Designing a minibinder against an ArsR/SmtB family transcription factor from Actinomycetes

Target sequence: MSDSNRLHLLLLLAEGSRSVRELTELSGMSQTLVSHHLTPLREQGLVTVTPRGRSNVYALCCEALAGPVRLLATLAALTPEGADACCADRSA

Starting binder sequence: SSKRIARLLRRIAARANNILRIIAEGKAERYEEAERDYEDIIEIADEALELLKGAKSKKARRIKRILRQAKKTRKTPIALLRRLKRIAEAQ

Computed backbone of the complex, before any changes:
Amino acid sequence: MSDSNRLHLLLLLAEGSRSVRELTELSGMSQTLVSHHLTPLREQGLVTVTPRGRSNVYALCCEALAGPVRLLATLAALTPEGADACCADRSA
Amino acid sequence: SSKRIARLLRRIAARANNILRIIAEGKAERYEEAERDYEDIIEIADEALELLKGAKSKKARRIKRILRQAKKTRKTPIALLRRLKRIAEAQ
């Protein structure tokens, strides 16, 4: 449960930098819960934070990490429905 | 053969999900497990690509493209996991 919330935030950051407000809007989590999960990601070295006015902007630390995370997310999204279409692939 | 392809893709997706979960949890003792999961993904992808060789649907082409990309970039996810392990050991 908490693992899936933290993973969700990681995946959102793999798509681009986000403020905490943007992360709450995109994830549906409270600001407190978002901040709670960002701390371990920062401590792991996966994300960086940059203050911007009254808010903090989070991003993956570098493109070298963003690419692998996005690839893994793409692999994780492979669905059996696509595989079943292979036997009927003449229809597409 | 379509049941076999579906099983292979489910296995790839499950392993990729497990790797992402291990990364998000930050449990460094599991990073070696995640590396083995990625090597498994590559082996499974080789088998899936062979079974999909004649498939021409949009979905089949997309799946083949994704699997070929994973093979092409195999060092990069492993390098990510090893970097995360070094970071965890430093602190």
């Amino acid at each position: 449960m908490s693992d899936s919330n933290r993973l969700h935030l990681l995946l959102l950051l793999a798509e681009g930098s986000r403020s905490v407000r943007e992360l709450t809007e995109l994830s549906g989590m409270s600001q407190t819960l978002v901040s709670h999960h960002l701390t371990p990601l920062r401590e792991q070295g996966l994300v960086t934070v940059t203050p911007r006015g009254r808010s903090n902007v989070y991003a993956l630390c570098c493109e070298a990490l963003a690419g692998p995370v996005r690839l893994l997310a793409t692999l994780a999204a492979l669905t059996p429905e696509g595989a079943d279409a292979c036997c009927a692939d003449r229809s597409a | 053969s379509s049941k076999r392809i579906a099983r292979l893709l489910r296995r790839i997706a499950a392993r990729a999900n497990n790797i992402l979960r291990i990364i998000a949890e930050g449990k460094a003792e599991r990073y070696e497990e995640a590396e083995r999961d990625y090597e498994d993904i590559i082996e499974i992808a080789d088998e899936a690509l062979e079974l999909l060789k004649g498939a021409k649907s949009k979905k089949a082409r997309r799946i083949k493209r994704i699997l070929r990309q994973a093979k092409k970039t195999r060092k990069t996810p492993i390098a990510l996991l090893r970097r995360l392990k070094r970071i965890a050991e430093a602190q």

Every structure and binding outcome here came from prediction, and nothing was measured.

1. The first change was I23L in binder helix 1, where the isoleucine lay against target L46 and made a backbone hydrogen bond with Q44. The calculation strongly disfavored it. The leucine only grazed target L10 and Q44, and the binder shifted, losing contacts with target A73 and L71. Since the two side chains are isomers, shape probably mattered more than hydrophobicity.

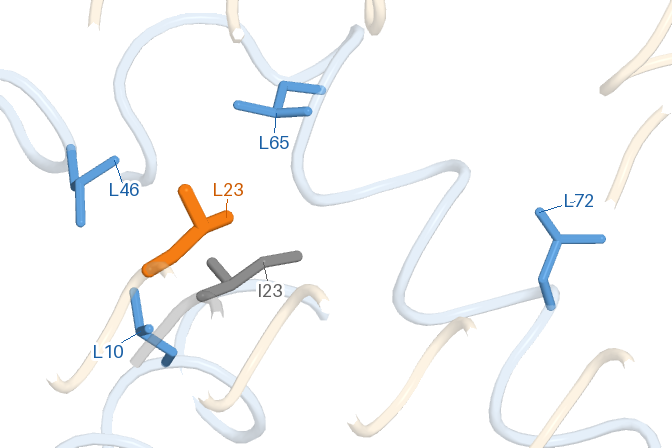
I23L with target L10, L46, L65 and L72, showing the old side chain in gray, the new one in orange and target residues in blue. In every panel, a dashed line is a polar contact in that particular model; the text follows the consensus of the predictions, so the two can differ.

2. R10A shortened a helix 1 arginine that rested on target P80. This was strongly disfavored, and the binder could no longer be placed with confidence. The long side chain may have helped hold this part of the helix against the target.

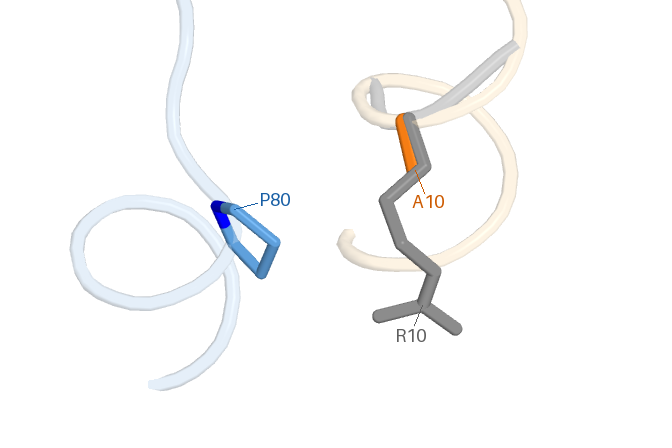
R10A laid onto the earlier pose, with target P80.

3. In helix 3, I87K replaced an isoleucine that only brushed target Q44 and G45. The calculation favored the change, and it became the running best. The lysine settled against Q44, although binder L20 lost target A73. A flexible side chain with a charged tip plausibly suited this polar spot better.

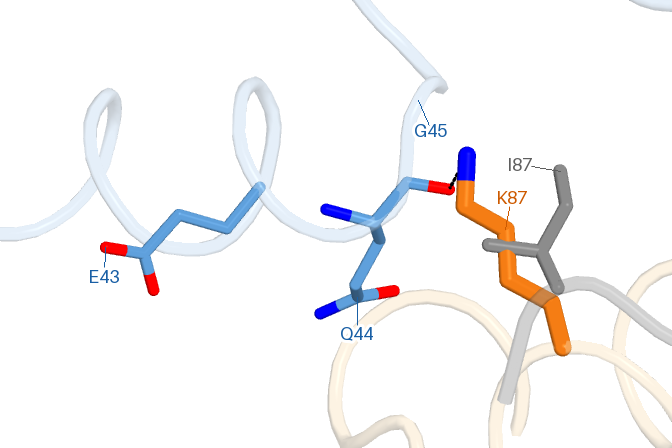
I87K with target E43, Q44 and G45.

4. A13S added a hydroxyl to a helix 1 alanine that sat against target A76. It was heavily disfavored. The serine hydrogen-bonded to the backbone of target A73 and A76, but the pose shifted and binder A24 lost its backbone hydrogen bond with target R6. The new bonds may not have repaid the cost of putting a polar group in a snug, nonpolar contact.

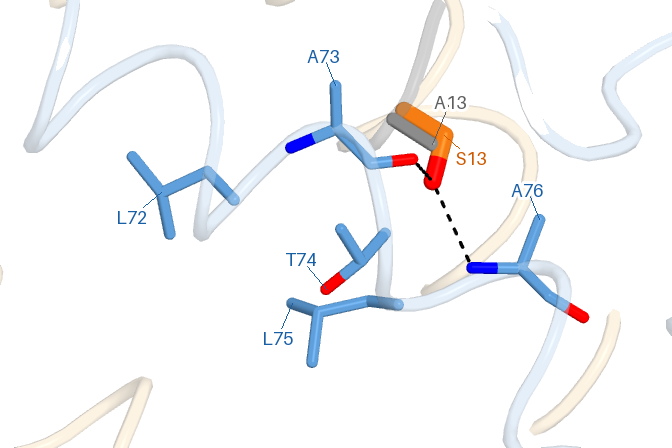
A13S with target residues L72 through A76.

5. Binder T76, in helix 3, touched target P68 before the change T76I. The result was strongly disfavored by the calculation. The binder took a different pose, with the isoleucine among target L10, L11, L60 and A64. The extra hydrophobic surface may have encouraged a competing arrangement.

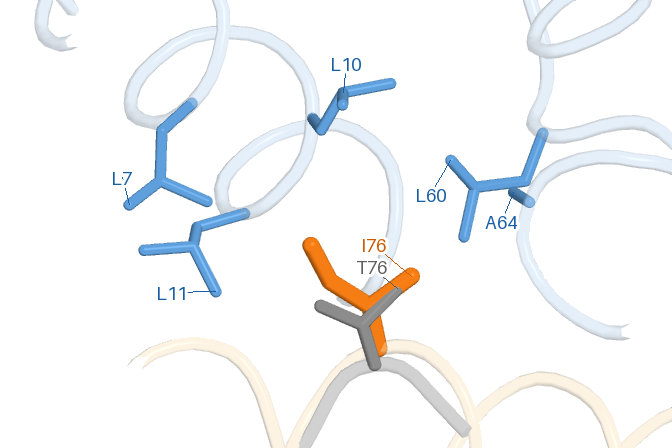
T76I with target L7, L10, L11, L60 and A64.

6. K87L exchanged the helix 3 lysine lying on target Q44 for leucine. The calculation strongly disfavored this step and gave no reliable placement for the binder. With both isoleucine and leucine faring worse than lysine, the position seemed to prefer reach and polarity.

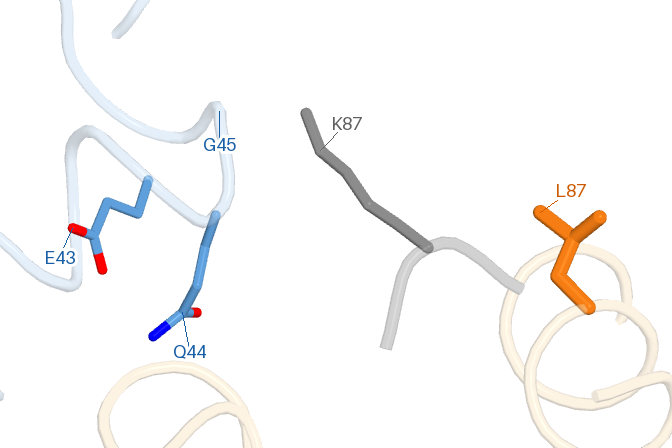
K87L laid onto the earlier pose, with target E43, Q44 and G45.

7. E25R reversed the charge of a helix 1 glutamate that sat close to another acid, target D3. The calculation had no real preference, so E25 stayed. The arginine formed a salt bridge with D3, while binder A24 lost its backbone hydrogen bond with target R6. Gain and loss may have cancelled.

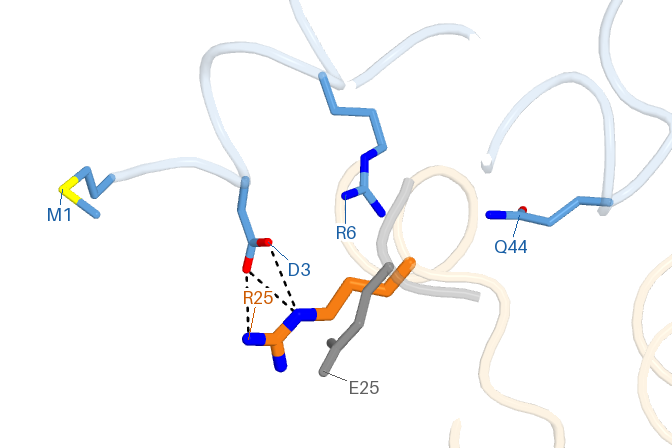
E25R with target M1, D3, R6 and Q44.

8. L80K put a charge in helix 3 where leucine had covered target L65 and P68. It was strongly disfavored. The binder docked differently, with the lysine touching target A64 and forming a salt bridge with E63. That ion pair apparently could not replace the original hydrophobic contact.

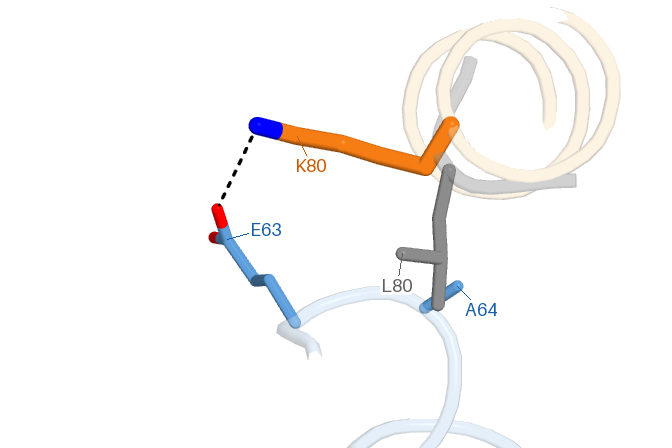
L80K with target E63 and A64.

9. Next came Q69Y, at a helix 3 glutamine that had no consistent target partner in the running best. The calculation heavily disfavored the tyrosine. No dependable pose emerged, so there were no new contacts to explain the result.

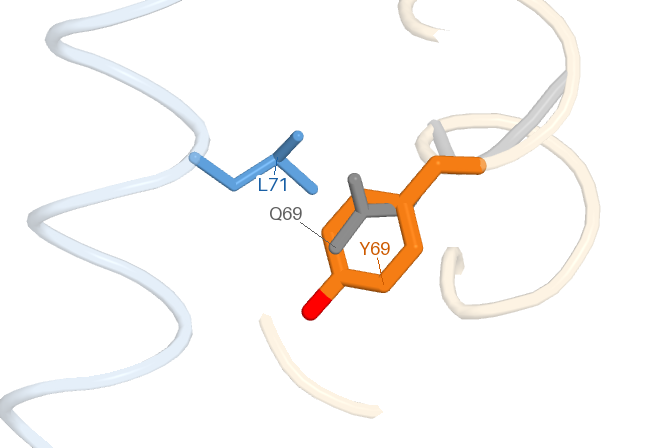
Q69Y laid onto the earlier pose, with target L71.

10. K59R altered a helix 3 lysine that hydrogen-bonded to the backbone of target E81. It was neither favored nor disfavored, and was not kept. The arginine skimmed target L78 and P80, binder R10 lost P80, and binder Q91 gained a hydrogen bond to the backbone of target E43. This looked like a roughly even trade.

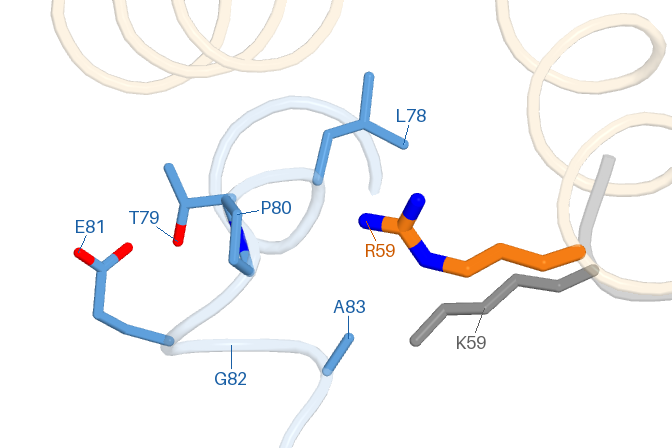
K59R with target residues L78 through A83.

11. A70Y placed a large ring in helix 3 where alanine had met target L75. The calculation disfavored it. The tyrosine lay on target G67 and L71 in a different pose, suggesting that the original fit had little room beyond a methyl group.

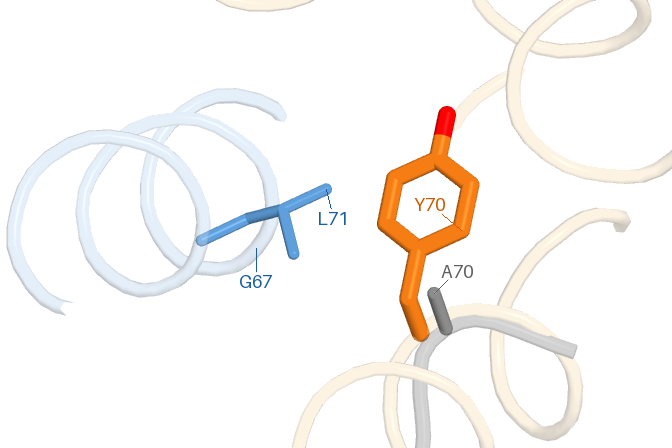
A70Y with target G67 and L71.

12. With R83H, a helix 3 arginine that leaned on target L65 became histidine. This change was strongly disfavored. The binder adopted another pose, in which the histidine touched target A14 and E15 and hydrogen-bonded to the A14 backbone. Arginine's length or charge may have supported the earlier arrangement.

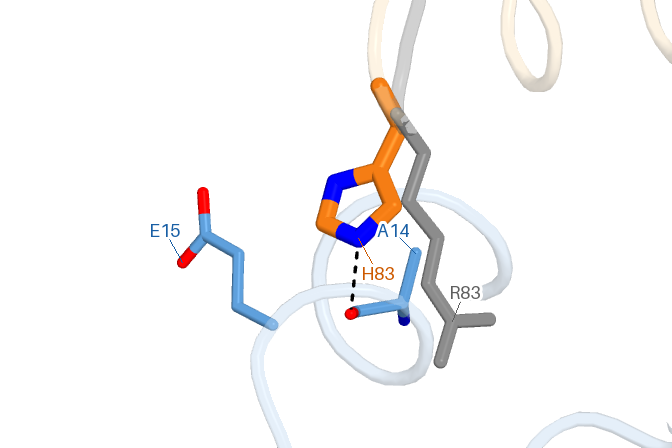
R83H with target A14 and E15.

13. R10F put an aromatic ring at the helix 1 position that contacted target P80. The calculation strongly disfavored the swap. The phenylalanine met target E81 and the pose shifted, separating binder T76 from target P68 and binder K87 from target Q44. Together with R10A, this suggested that bulk alone could not stand in for arginine's charge or flexibility.

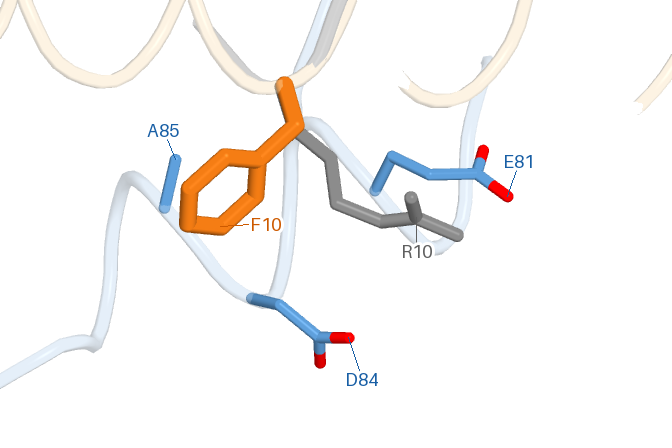
R10F with target E81, D84 and A85.

14. L84D introduced an acid in helix 3 where leucine had touched target L46. It was disfavored by the calculation. The aspartate found no lasting partner, and contacts rearranged elsewhere: among other differences, target P68 lost binder T76 and L80 and gained P77. A short, charged side chain was probably a poor match for L46.

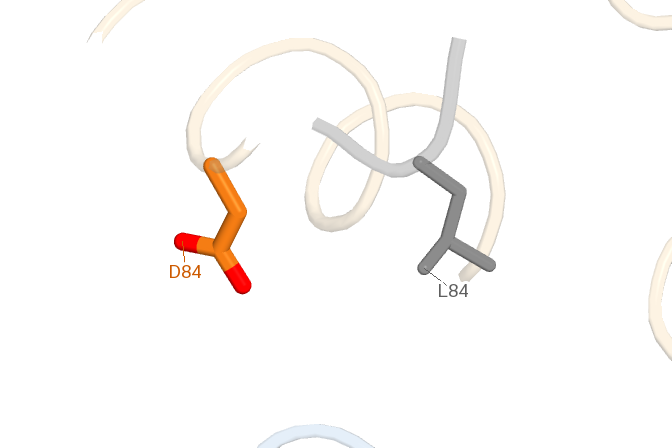
L84D, with no target residue close enough to be drawn.

15. N17L replaced a helix 1 asparagine that made only glancing contact with target L7 and A76. This step was favored, and L17 joined K87 in the running best. The leucine reached target A85 and C86, binder A16 gained target L72, and binder L20 gained target V69. Binder R10 moved from target P80 to T79. The broader nonpolar contact likely outweighed two losses, binder I23's contact with target L46 and binder A24's hydrogen bond with target R6.

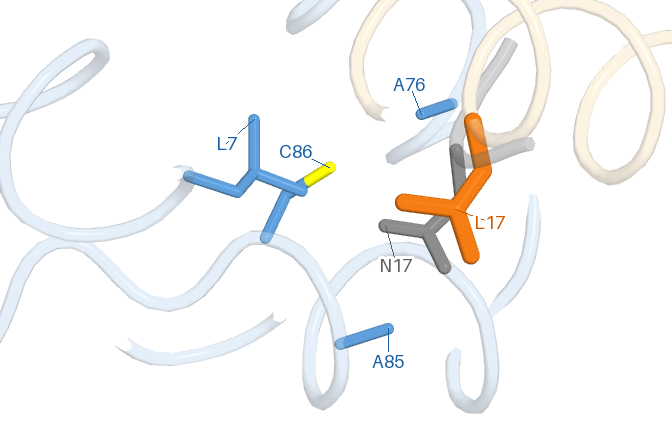
N17L with target L7, A76, A85 and C86.

16. I23L was tried again, now that the helix 1 isoleucine only lightly touched target L10, Q44, L46 and L72. The calculation disfavored it. The leucine kept the same faint contacts, while binder L20 lost target V69 and binder K87 gained contact with target G45. As in step 1, the altered branching may have disturbed neighboring packing.

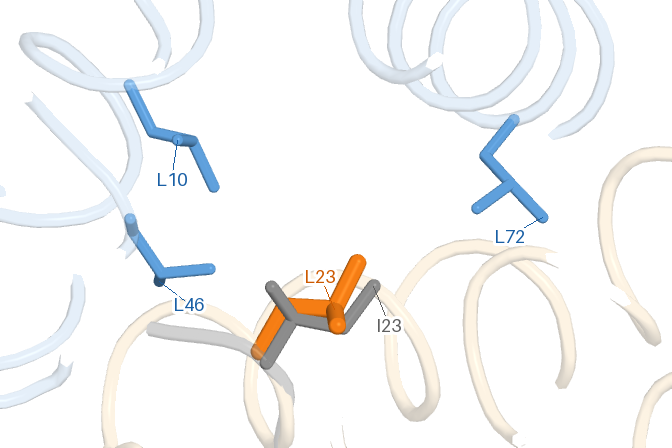
I23L with target L10, L46 and L72.

17. A24V enlarged a helix 1 alanine nestled against target R6 and L7. The calculation rated it about level with the running best, and alanine was retained. The valine added target L10 and L41, but binder L20 lost target A73 and binder K87 lost a hydrogen bond to the backbone of target G45. Those losses may have offset the added packing.

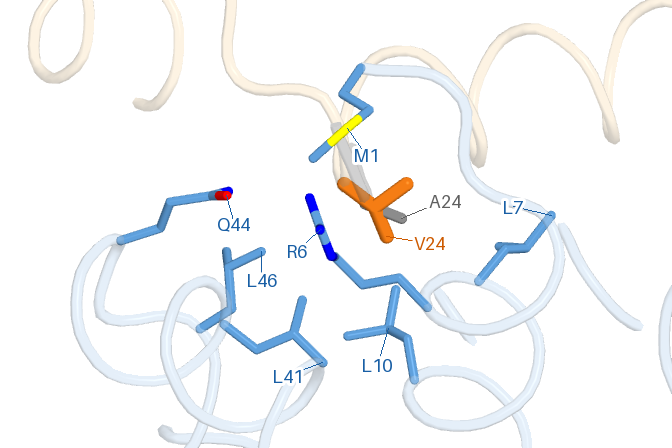
A24V with nearby target residues, including R6, L7, L10 and L41.

18. L17Y changed the helix 1 leucine resting on target A85 and C86. Neither residue was clearly favored, so leucine remained. The tyrosine kept both contacts and added target L7. The position seemed to accept either large side chain, with no evident benefit from the ring's extra reach.

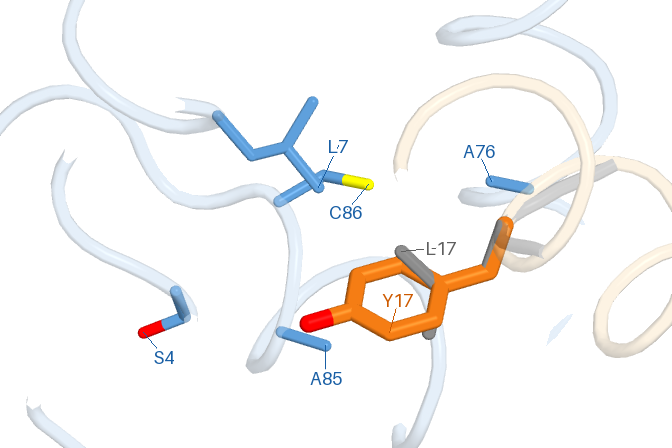
L17Y with target S4, L7, A76, A85 and C86.

19. R83Y replaced a helix 3 arginine that by then only grazed target C61, C62 and A64. The change was disfavored. The tyrosine lay against target L65 and binder A24 regained its hydrogen bond with target R6, but binder A16 lost target L72 and binder L20 lost target L7 and V69. As with histidine, a ring here seemed to unsettle the wider interface.

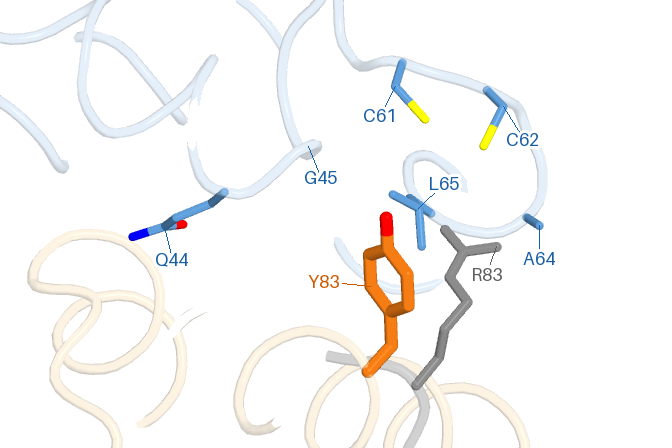
R83Y with target Q44, G45, C61, C62, A64 and L65.

The best design overall came from step 15 and carried I87K and N17L. The calculation strongly favored it over the starting binder and predicted its interface with confidence.

Final binder sequence: SSKRIARLLRRIAARALNILRIIAEGKAERYEEAERDYEDIIEIADEALELLKGAKSKKARRIKRILRQAKKTRKTPIALLRRLKRKAEAQ

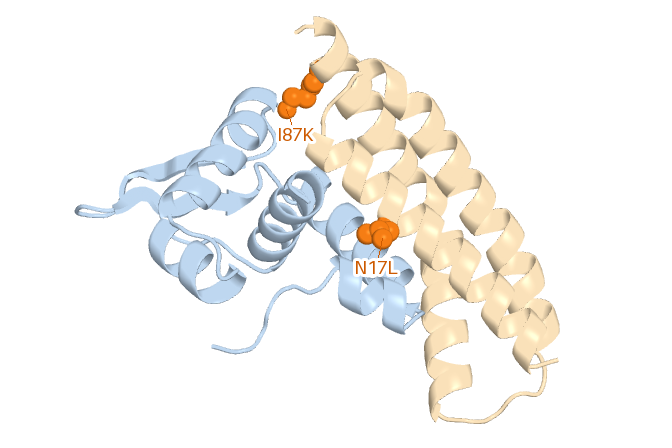
The final complex, with the target in pale blue, the binder in pale orange, and the side chains from N17L and I87K as orange spheres.

For this target, the predictions favored a mostly hydrophobic binding face with polar residues at its edges. Binder helix 1 carried much of it: I12, A13, A16, I19 and L20 covered target L72, A73, L75 and A76, with L20 also reaching L7, L11 and V69. Binder Y38 added to the contact with target L72, while binder I66, Q69, A70, T76 and L80 lay along the target from L65 to L78. Several of these positions, including A16 and L20, were never varied, so their roles rest on the modelled contacts alone.

Among the binder positions tested, the predictions favored a large, mostly nonpolar side chain at 17, facing target A85 and C86, and lysine at 87, near target Q44 and G45. They preferred alanine at 13 and 70, isoleucine at 23, glutamine at 69, threonine at 76, leucine at 80 and 84, and arginine at 10 and 83 over the few alternatives tried. Positions 24, 25 and 59 each tolerated one substitution without a clear gain.

The calculation disfavored polarity or charge at the binder's nonpolar positions 13, 80 and 84, rings at 10, 69, 70 and 83, and purely hydrophobic side chains at 76 and 87. A new hydrogen bond or salt bridge was not enough to improve predicted binding when it came with a displaced pose, and both favored changes added contact while leaving the binder's overall placement intact.